# Tuning a nanobody against a dinitrogenase iron-molybdenum cofactor protein

The target was a dinitrogenase iron-molybdenum cofactor protein, or possibly one domain of it. The site lay mostly near its C-terminus, where a helix runs into a loop beside a pair of strands.

Target sequence: MSMKVAIACTLGKVAEHFGYCEKFVIYEIEAGKIKSKEEVKNPGHVPGYLPKFLKEKGVDIVIAGGIGPRAINLLNSFNIKVISRVSGNEKEVIENFLKGELKEMSRSCKE

Starting nanobody: QVQLVESGGGLVQPGRSLRLSCAASGYEYVVIFMAWYRQAPGKQRELVASIWSDGDANYADSVKGRFTISRDNGKNTVYLQMNSLKPEDTAVYYCNVGFSDYWGQGTQVTVSS

Predicted starting complex, target first:
């Protein structure tokens, strides 16, 4: 079975905010291997649009540094799992993901 | 290198409880997704329960309300509390780290009179 993982990216790193990322890097993964990679420019910050856009791309999992609760709820309603508080270079992130792990952002006292 | 070690299986009477553990080693960071599968003689391996690093858990219908999956992220260890065990739960139980081909050796659970 294959799955699609989208990483919200800015300047080659996981974006700190899902909605304001530069682009999405979408990996298709099958049997633990990357089958394809697609980079899609962020189509624009319109309320409610990004989750639907990713659903239409067939995305199963979204990785980002931060994401607001309304976006999380909408993504979850499309059966898209959100993995937040992730940091690092996007190539490292996908490599770690294939191993089954992700590096988390440092936790702040306000969270 | 990644290693998964299951423990806690055994022979128990119907209605009793067991707690399975699986320790994942060889990881530098938090393991994203861990799952328990089981395989009974003559049947295909089936998903029993799974849990994300944020604690979000899912269960097979056959075990809902009886089994509880949990995890300790500091130890990259997943647990399966199995209550109200039935003969139908007899199987080898396997731990898996999702999105990868890492599996444990399995631990036998036998429920019989």
């Amino acid at each position: 079975m294959s799955m699609k993982v989208a990483i919200a990216c800015t300047l080659g790193k996981v974006a700190e905010h899902f909605g304001y990322c530069e682009k999405f890097v979408i990996y298709e993964i099958e049997a633990g291997k990357i089958k394809s990679k697609e980079e899609v420019k962020n189509p624009g910050h319109v309320p409610g649009y990004l989750p639907k856009f990713l659903k239409e791309k067939g995305v199963d999992i979204v990785i980002a540094g931060g994401i607001g609760p309304r976006a999380i709820n909408l993504l979850n309603s499309f059966n898209i799992k959100v993995i937040s508080r992730v940091s690092g270079n996007e190539k490292e992130v996908i490599e770690n993901f294939l191993k089954g792990e992700l590096k988390e952002m440092s936790r702040s006292c306000k969270e | 290198q990644v290693q998964l070690v299951e423990s806690g299986g055994g022979l128990v009477q119907p209605g009793r409880s067991l707690r399975l553990s699986c320790a994942a080693s060889g990881y530098e960071y938090v393991v994203i997704f861990m799952a328990w599968y089981r395989q009974a003689p003559g049947k295909q391996r089936e998903l029993v329960a799974s849990i994300w690093s944020d604690g979000d858990a899912n269960y097979a219908d056959s075990v809902k309300g009886r089994f509880t999956i949990s995890r300790d992220n500091g130890k990259n260890t997943v647990y399966l509390q199995m209550n109200s065990l039935k003969p139908e739960d007899t199987a080898v139980y396997y731990c898996n780290v999702g999105f990868s081909d890492y599996w444990g050796q399995g631990t036998q659970v036998t429920v019989s009179s």

The structures and binding outcomes below all came from computer prediction, and none was measured. Residues are numbered sequentially along each chain, without an antibody numbering scheme.

In the starting model, the binder's CDR1 ran along the target's helix end and loop (N96 to K103). CDR2 faced target K81 and I83, and CDR3 reached a hydrophobic patch formed by target M3, I61 and F97. Every change below was made in the binder and compared with the current lead, the best design up to that point.

## 1. F33L and S53N

The first variant changed F33 in CDR1 to leucine and S53 in CDR2 to asparagine. Neither original residue had a stable contact with the target. The verdict was a large predicted gain in binding, and this became the current lead.

L33 still made no consistent contact, and N53 only grazed target E104, which hardly explains so large an effect. The pair may have helped the loops settle into a suitable shape, but neither change was tested alone.

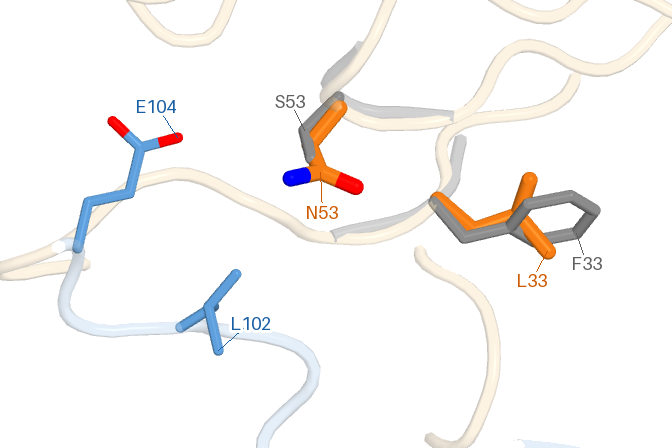
S53N and F33L near target L102 and E104, with old side chains in gray, new ones in orange and target residues in blue. Only one of the repeated predictions is pictured each time, with dashes for its possible hydrogen bonds; the text goes by what most predictions agree on, which may be fewer bonds.

## 2. Y29K and S100L

Y29 in CDR1 lay against target N96, E101, L102 and K103, with a backbone hydrogen bond to E101. S100 in CDR3 touched target K99. Given Y29K and S100L, the variant was expected to fall far short of the current lead in binding, and both were dropped.

The binder could no longer be placed reliably. Losing a broad aromatic ring was a plausible cause, although this pair could not separate that from the effect of the leucine.

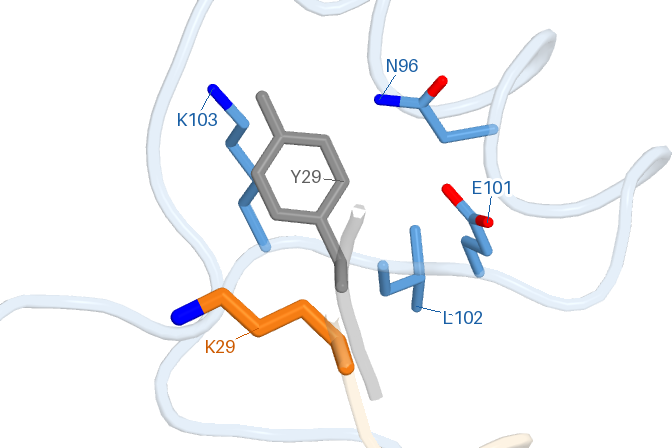
Y29K with target N96, E101, L102 and K103.

## 3. F99W and S100G

Both changes were in CDR3, where F99 rested on target M3, I61 and F97, and S100 touched target K99. With F99W and S100G, engagement with the target was predicted to be enhanced, and the variant became the current lead.

W99 kept the hydrophobic contacts, reached target L98 and hydrogen-bonded to the backbone of target F97. G100 made no lasting contact, and binder V97 came away from target G100. The extra tryptophan contacts did not establish which change helped, since glycine could also have let the loop bend more comfortably.

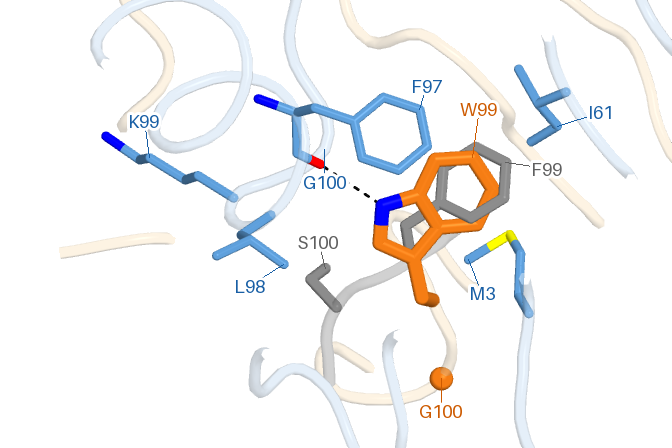
F99W and S100G with target M3, I61, F97, L98, K99 and G100.

## 4. D56Q and D101Y

D56 in CDR2 formed a salt bridge with target K81, while D101 in CDR3 had no regular partner on the target. D56Q with D101Y came out as a predicted loss, so the lead stood.

Q56 kept a hydrogen bond to K81 but gave up the charge pairing. Y101 lay against target G32, L98 and K99, binder W99 gained a backbone hydrogen bond with target G32, and binder Y102 met target K99. Meanwhile, binder Y29 left target N96 and L102, and binder V30 lost its backbone bond to L102. The new CDR3 contacts apparently did not make up for the looser hold elsewhere.

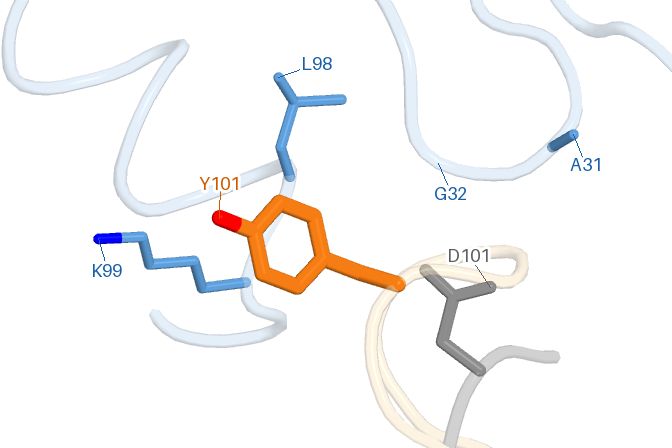
D101Y with target A31, G32, L98 and K99.

## 5. Y27D and V30M

In CDR1, Y27 hydrogen-bonded to the backbone of target K99 and leaned on target E101, while V30 paired backbone to backbone with target L102. Given Y27D and V30M, binding was expected to be far weaker than the lead's, and neither was kept.

No dependable pose emerged. Aspartate would have put a short, negative side chain near target E101, and methionine lacks the branching that suits valine to an extended backbone. Either could have been responsible.

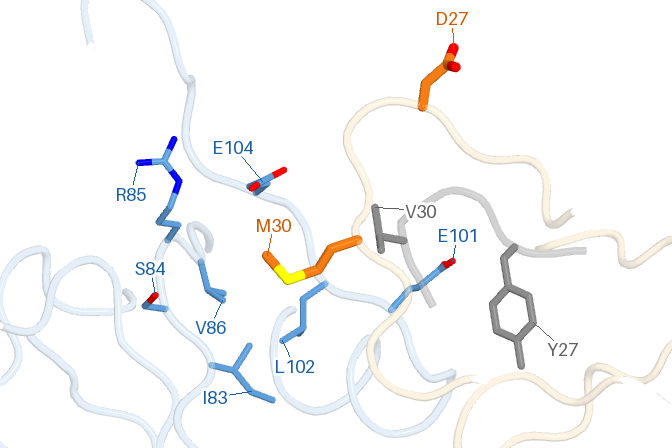
V30M and Y27D with target I83 to V86, E101, L102 and E104.

## 6. E28D and I32V

These changes each shortened a CDR1 side chain by one carbon. E28 made a backbone hydrogen bond to target E101. I32 nestled against target F97, G100, E101 and L102, and its backbone bonded to that of G100. With E28D and I32V, engagement was predicted to be severely impaired, leaving the lead unchanged.

The binder's position became uncertain. Valine may have underfilled the space isoleucine occupied, though aspartate could also have disturbed the loop.

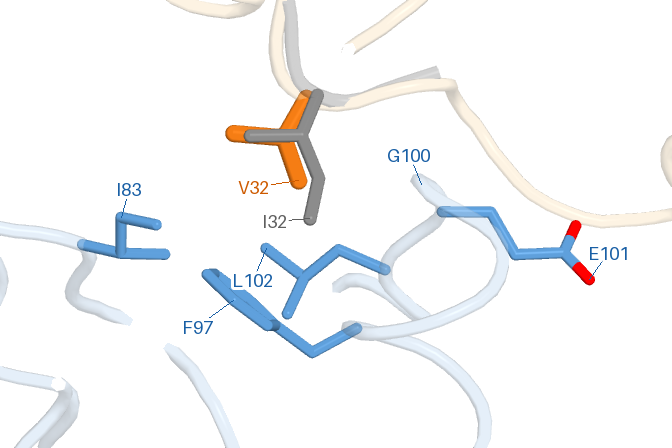
I32V, overlaid on the lead's pose, with target I83, F97 and G100 to L102.

## 7. Y29K

Here Y29K came alone, replacing the tyrosine that spanned target N96 and E101 to K103. The verdict was a large predicted loss, and it was discarded.

Again there was no trustworthy pose, so this change could account for variant 2 without any help from S100L. Lysine might seem a good partner for target E101, but it offers no flat packing surface and would also sit near the positive target K103.

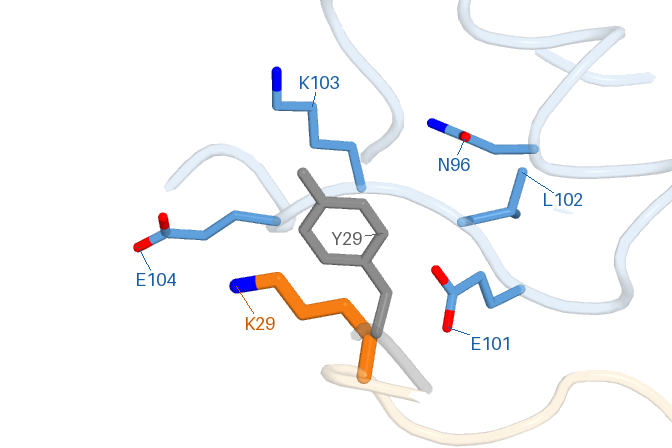
Y29K with target N96 and E101 to E104.

## 8. G26W and I32N

G26 in CDR1 had no persistent target contact in the current lead, while I32 sat against target F97 and G100 to L102. Given G26W and I32N, the variant was expected to bind far less well than the lead, and was set aside.

The model did not settle on a convincing complex. Asparagine would have brought a polar amide against the greasy target F97 and L102, and tryptophan may have strained a turn suited to glycine.

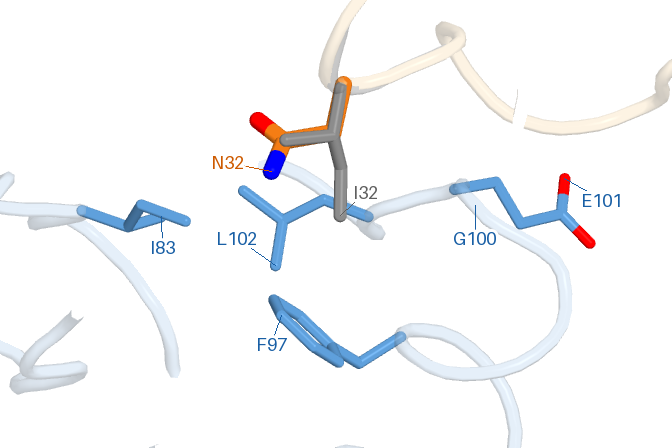
I32N, overlaid on the lead's pose, with target I83, F97 and G100 to L102.

## 9. G26S and D54Y

This variant gave G26, which stood clear of the target, a small side chain and replaced D54 in CDR2, a salt-bridge partner of target K81. With G26S and D54Y, engagement was predicted to drop sharply, so the lead stayed.

No reliable placement was found. Tyrosine removed a negative charge facing the lysine and added bulk, which seemed a likely cost, but G26S could not be cleared of blame.

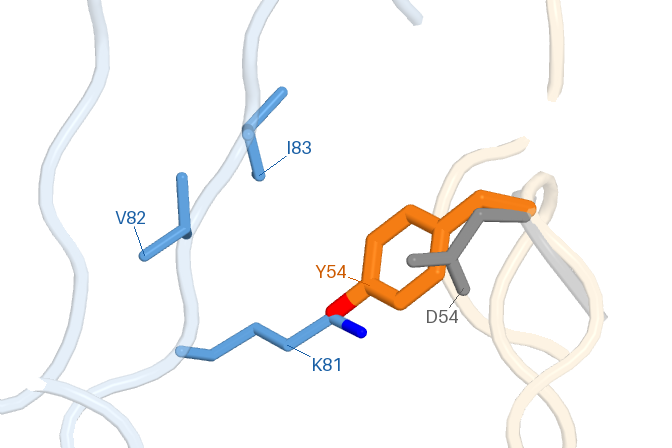
D54Y, overlaid on the lead's pose, with target K81, V82 and I83.

## 10. Y29M and D54G

Y29 covered target N96 and E101 to K103, and D54 paired with target K81. Y29M with D54G was judged a large loss in predicted binding and was not carried forward.

The pose was unresolved. The variant gave up both an aromatic ring in CDR1 and a charge pair in CDR2, so it may have weakened two parts of the interface at once.

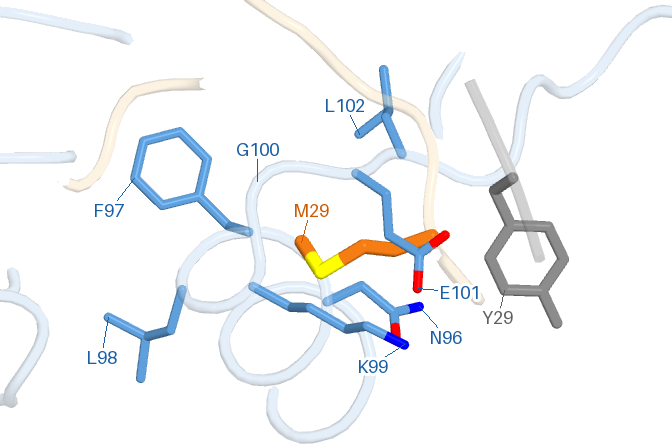
Y29M, overlaid on the lead's pose, with target N96 to L102.

## 11. Y29F and V30P

Y29F removed only the hydroxyl from the ring lying along target N96 and E101 to K103. V30P replaced the residue whose backbone paired with target L102. Given both, the variant was expected to trail the lead badly in binding, and was dropped.

It produced no credible pose. Proline lacks a backbone NH and restricts the chain, so it could have broken the pairing with L102. Whether phenylalanine alone would serve remained open.

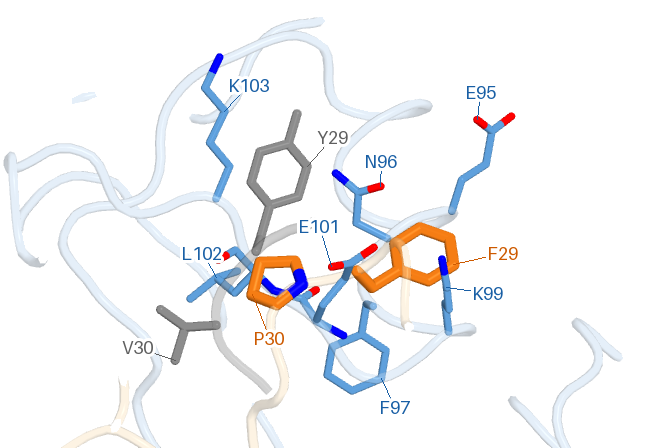
Y29F and V30P with target E95 to F97, K99 and E101 to K103.

## 12. I32F and D101G

I32 fitted against target F97 and G100 to L102, while binder D101 had no settled contact. With I32F and D101G, engagement was predicted to be greatly impaired, and the lead was retained.

F32 kept the same partners and the backbone bond to target G100, and G101 brushed target A31 and G32. Binder V2 and Y102 reached target K99, and binder W99 formed a backbone bond with target G32, but binder Y29 lost target N96. These contacts did not explain the size of the drop. As in variant 4, replacing D101 coincided with new CDR3 contacts and Y29 slipping, perhaps reflecting a shifted binder.

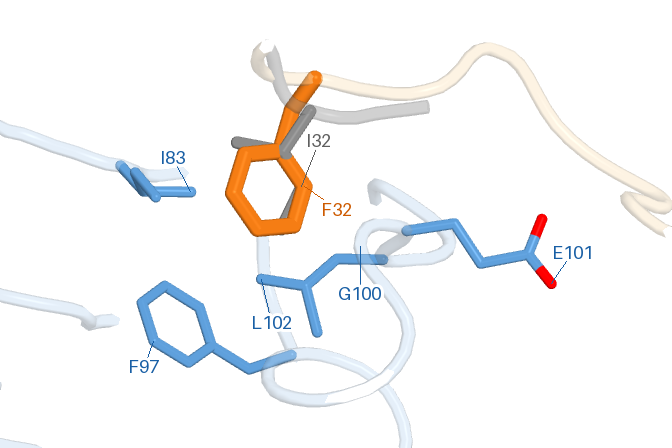
I32F with target I83, F97 and G100 to L102.

## 13. G26Y and G98T

G26Y in CDR1 and G98T in CDR3 replaced glycines that had no consistent target contact in the lead. The verdict was a large predicted loss, and both glycines stayed.

The binder had no well-defined position, and lost side-chain contacts could not be the reason. One or both sites may have needed glycine's small size or backbone freedom.

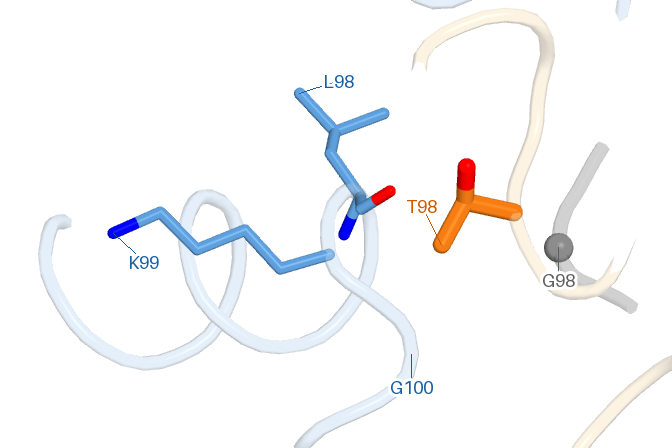
G98T with target L98, K99 and G100.

## 14. I32M

This single change swapped the isoleucine against target F97 and G100 to L102 for a flexible, unbranched side chain of similar size. Given I32M, the variant was expected to fall well below the lead in binding, and was rejected.

No reliable complex was modelled. Hydrophobicity alone was apparently not enough, and isoleucine's particular shape probably mattered. That would also fit the variants carrying valine, asparagine or phenylalanine here.

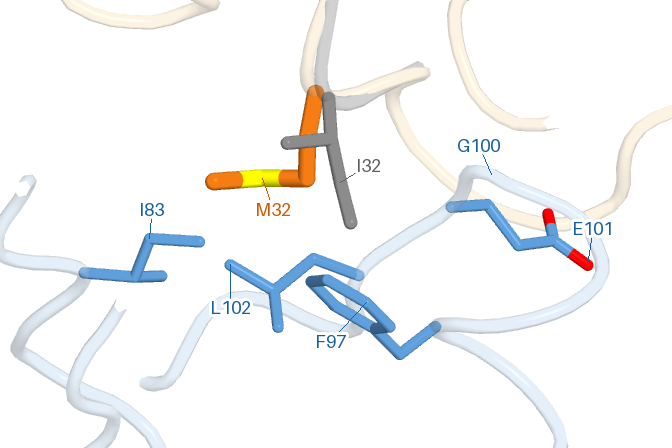
I32M, overlaid on the lead's pose, with target I83, F97 and G100 to L102.

## 15. Y29I

Y29I put a branched aliphatic group in place of the ring that touched target N96 and E101 to K103. With it, engagement was predicted to be much poorer, so tyrosine stayed.

The pose was again uncertain. Since both isoleucine and lysine fared badly on their own, this spot probably needed tyrosine's broad ring, its polar tip, or both.

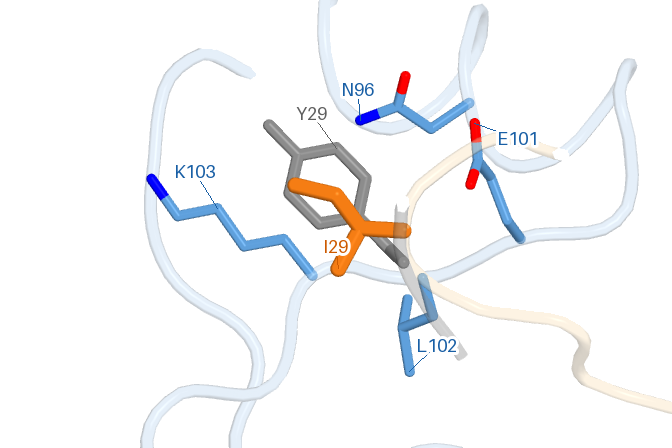
Y29I, overlaid on the lead's pose, with target N96 and E101 to K103.

## 16. W99F

W99F restored the original CDR3 residue while keeping binder G100. W99 had touched target M3, I61, F97 and L98 and hydrogen-bonded to the F97 backbone. The verdict was a predicted gain, and this became the current lead.

F99 kept M3, I61 and F97 but gave up L98 and the hydrogen bond, and binder W52 lost touch with target I61. The smaller ring may simply have fitted the patch better. This variant differed from variant 1 only by S100G, which pointed to the glycine as the source of the gain in variant 3.

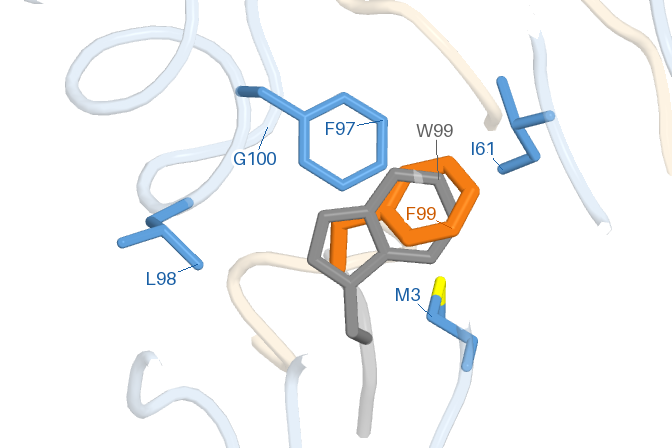
W99F with target M3, I61, F97, L98 and G100.

## The best design and what the target wants

Variant 16 was the best overall, carrying F33L, S53N and S100G. It had a confidently modelled interface and was predicted to bind far better than the starting nanobody.

Final sequence: QVQLVESGGGLVQPGRSLRLSCAASGYEYVVILMAWYRQAPGKQRELVASIWNDGDANYADSVKGRFTISRDNGKNTVYLQMNSLKPEDTAVYYCNVGFGDYWGQGTQVTVSS

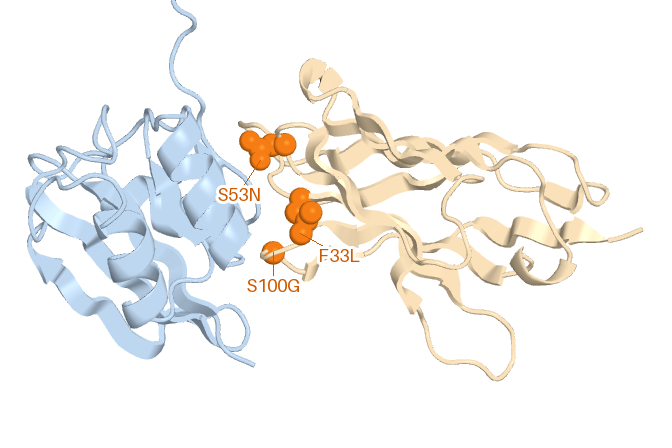
The final complex, with the target in pale blue, the binder in pale orange and side chains that differ from the start as orange spheres.

The predictions favored a CDR1 that hydrogen-bonded along target K99 to L102, largely through backbone atoms. The clearest side-chain preferences were tyrosine at binder 29, across target N96 and E101 to K103, and isoleucine at binder 32, against target F97 and L102. Binder G26, Y27, E28 and V30 also looked worth keeping, though they were only changed in pairs.

In CDR2, the predictions favored acidic D54 and D56 around target K81, again on paired evidence, with the untested W52 alongside. L33 and N53 helped as a pair. In CDR3, they favored phenylalanine over tryptophan at binder 99 for the target's M3, I61 and F97 patch, followed by glycine at binder 100.

The changes to avoid, by these predictions, were a non-aromatic residue at binder 29, a differently shaped one at 32, proline in the paired backbone, loss of the charges facing target K81, and bulk in place of the loop glycines. Extra contacts were a poor guide, since the predicted gains came from residues that made little or no contact with the target and from a return to a smaller ring.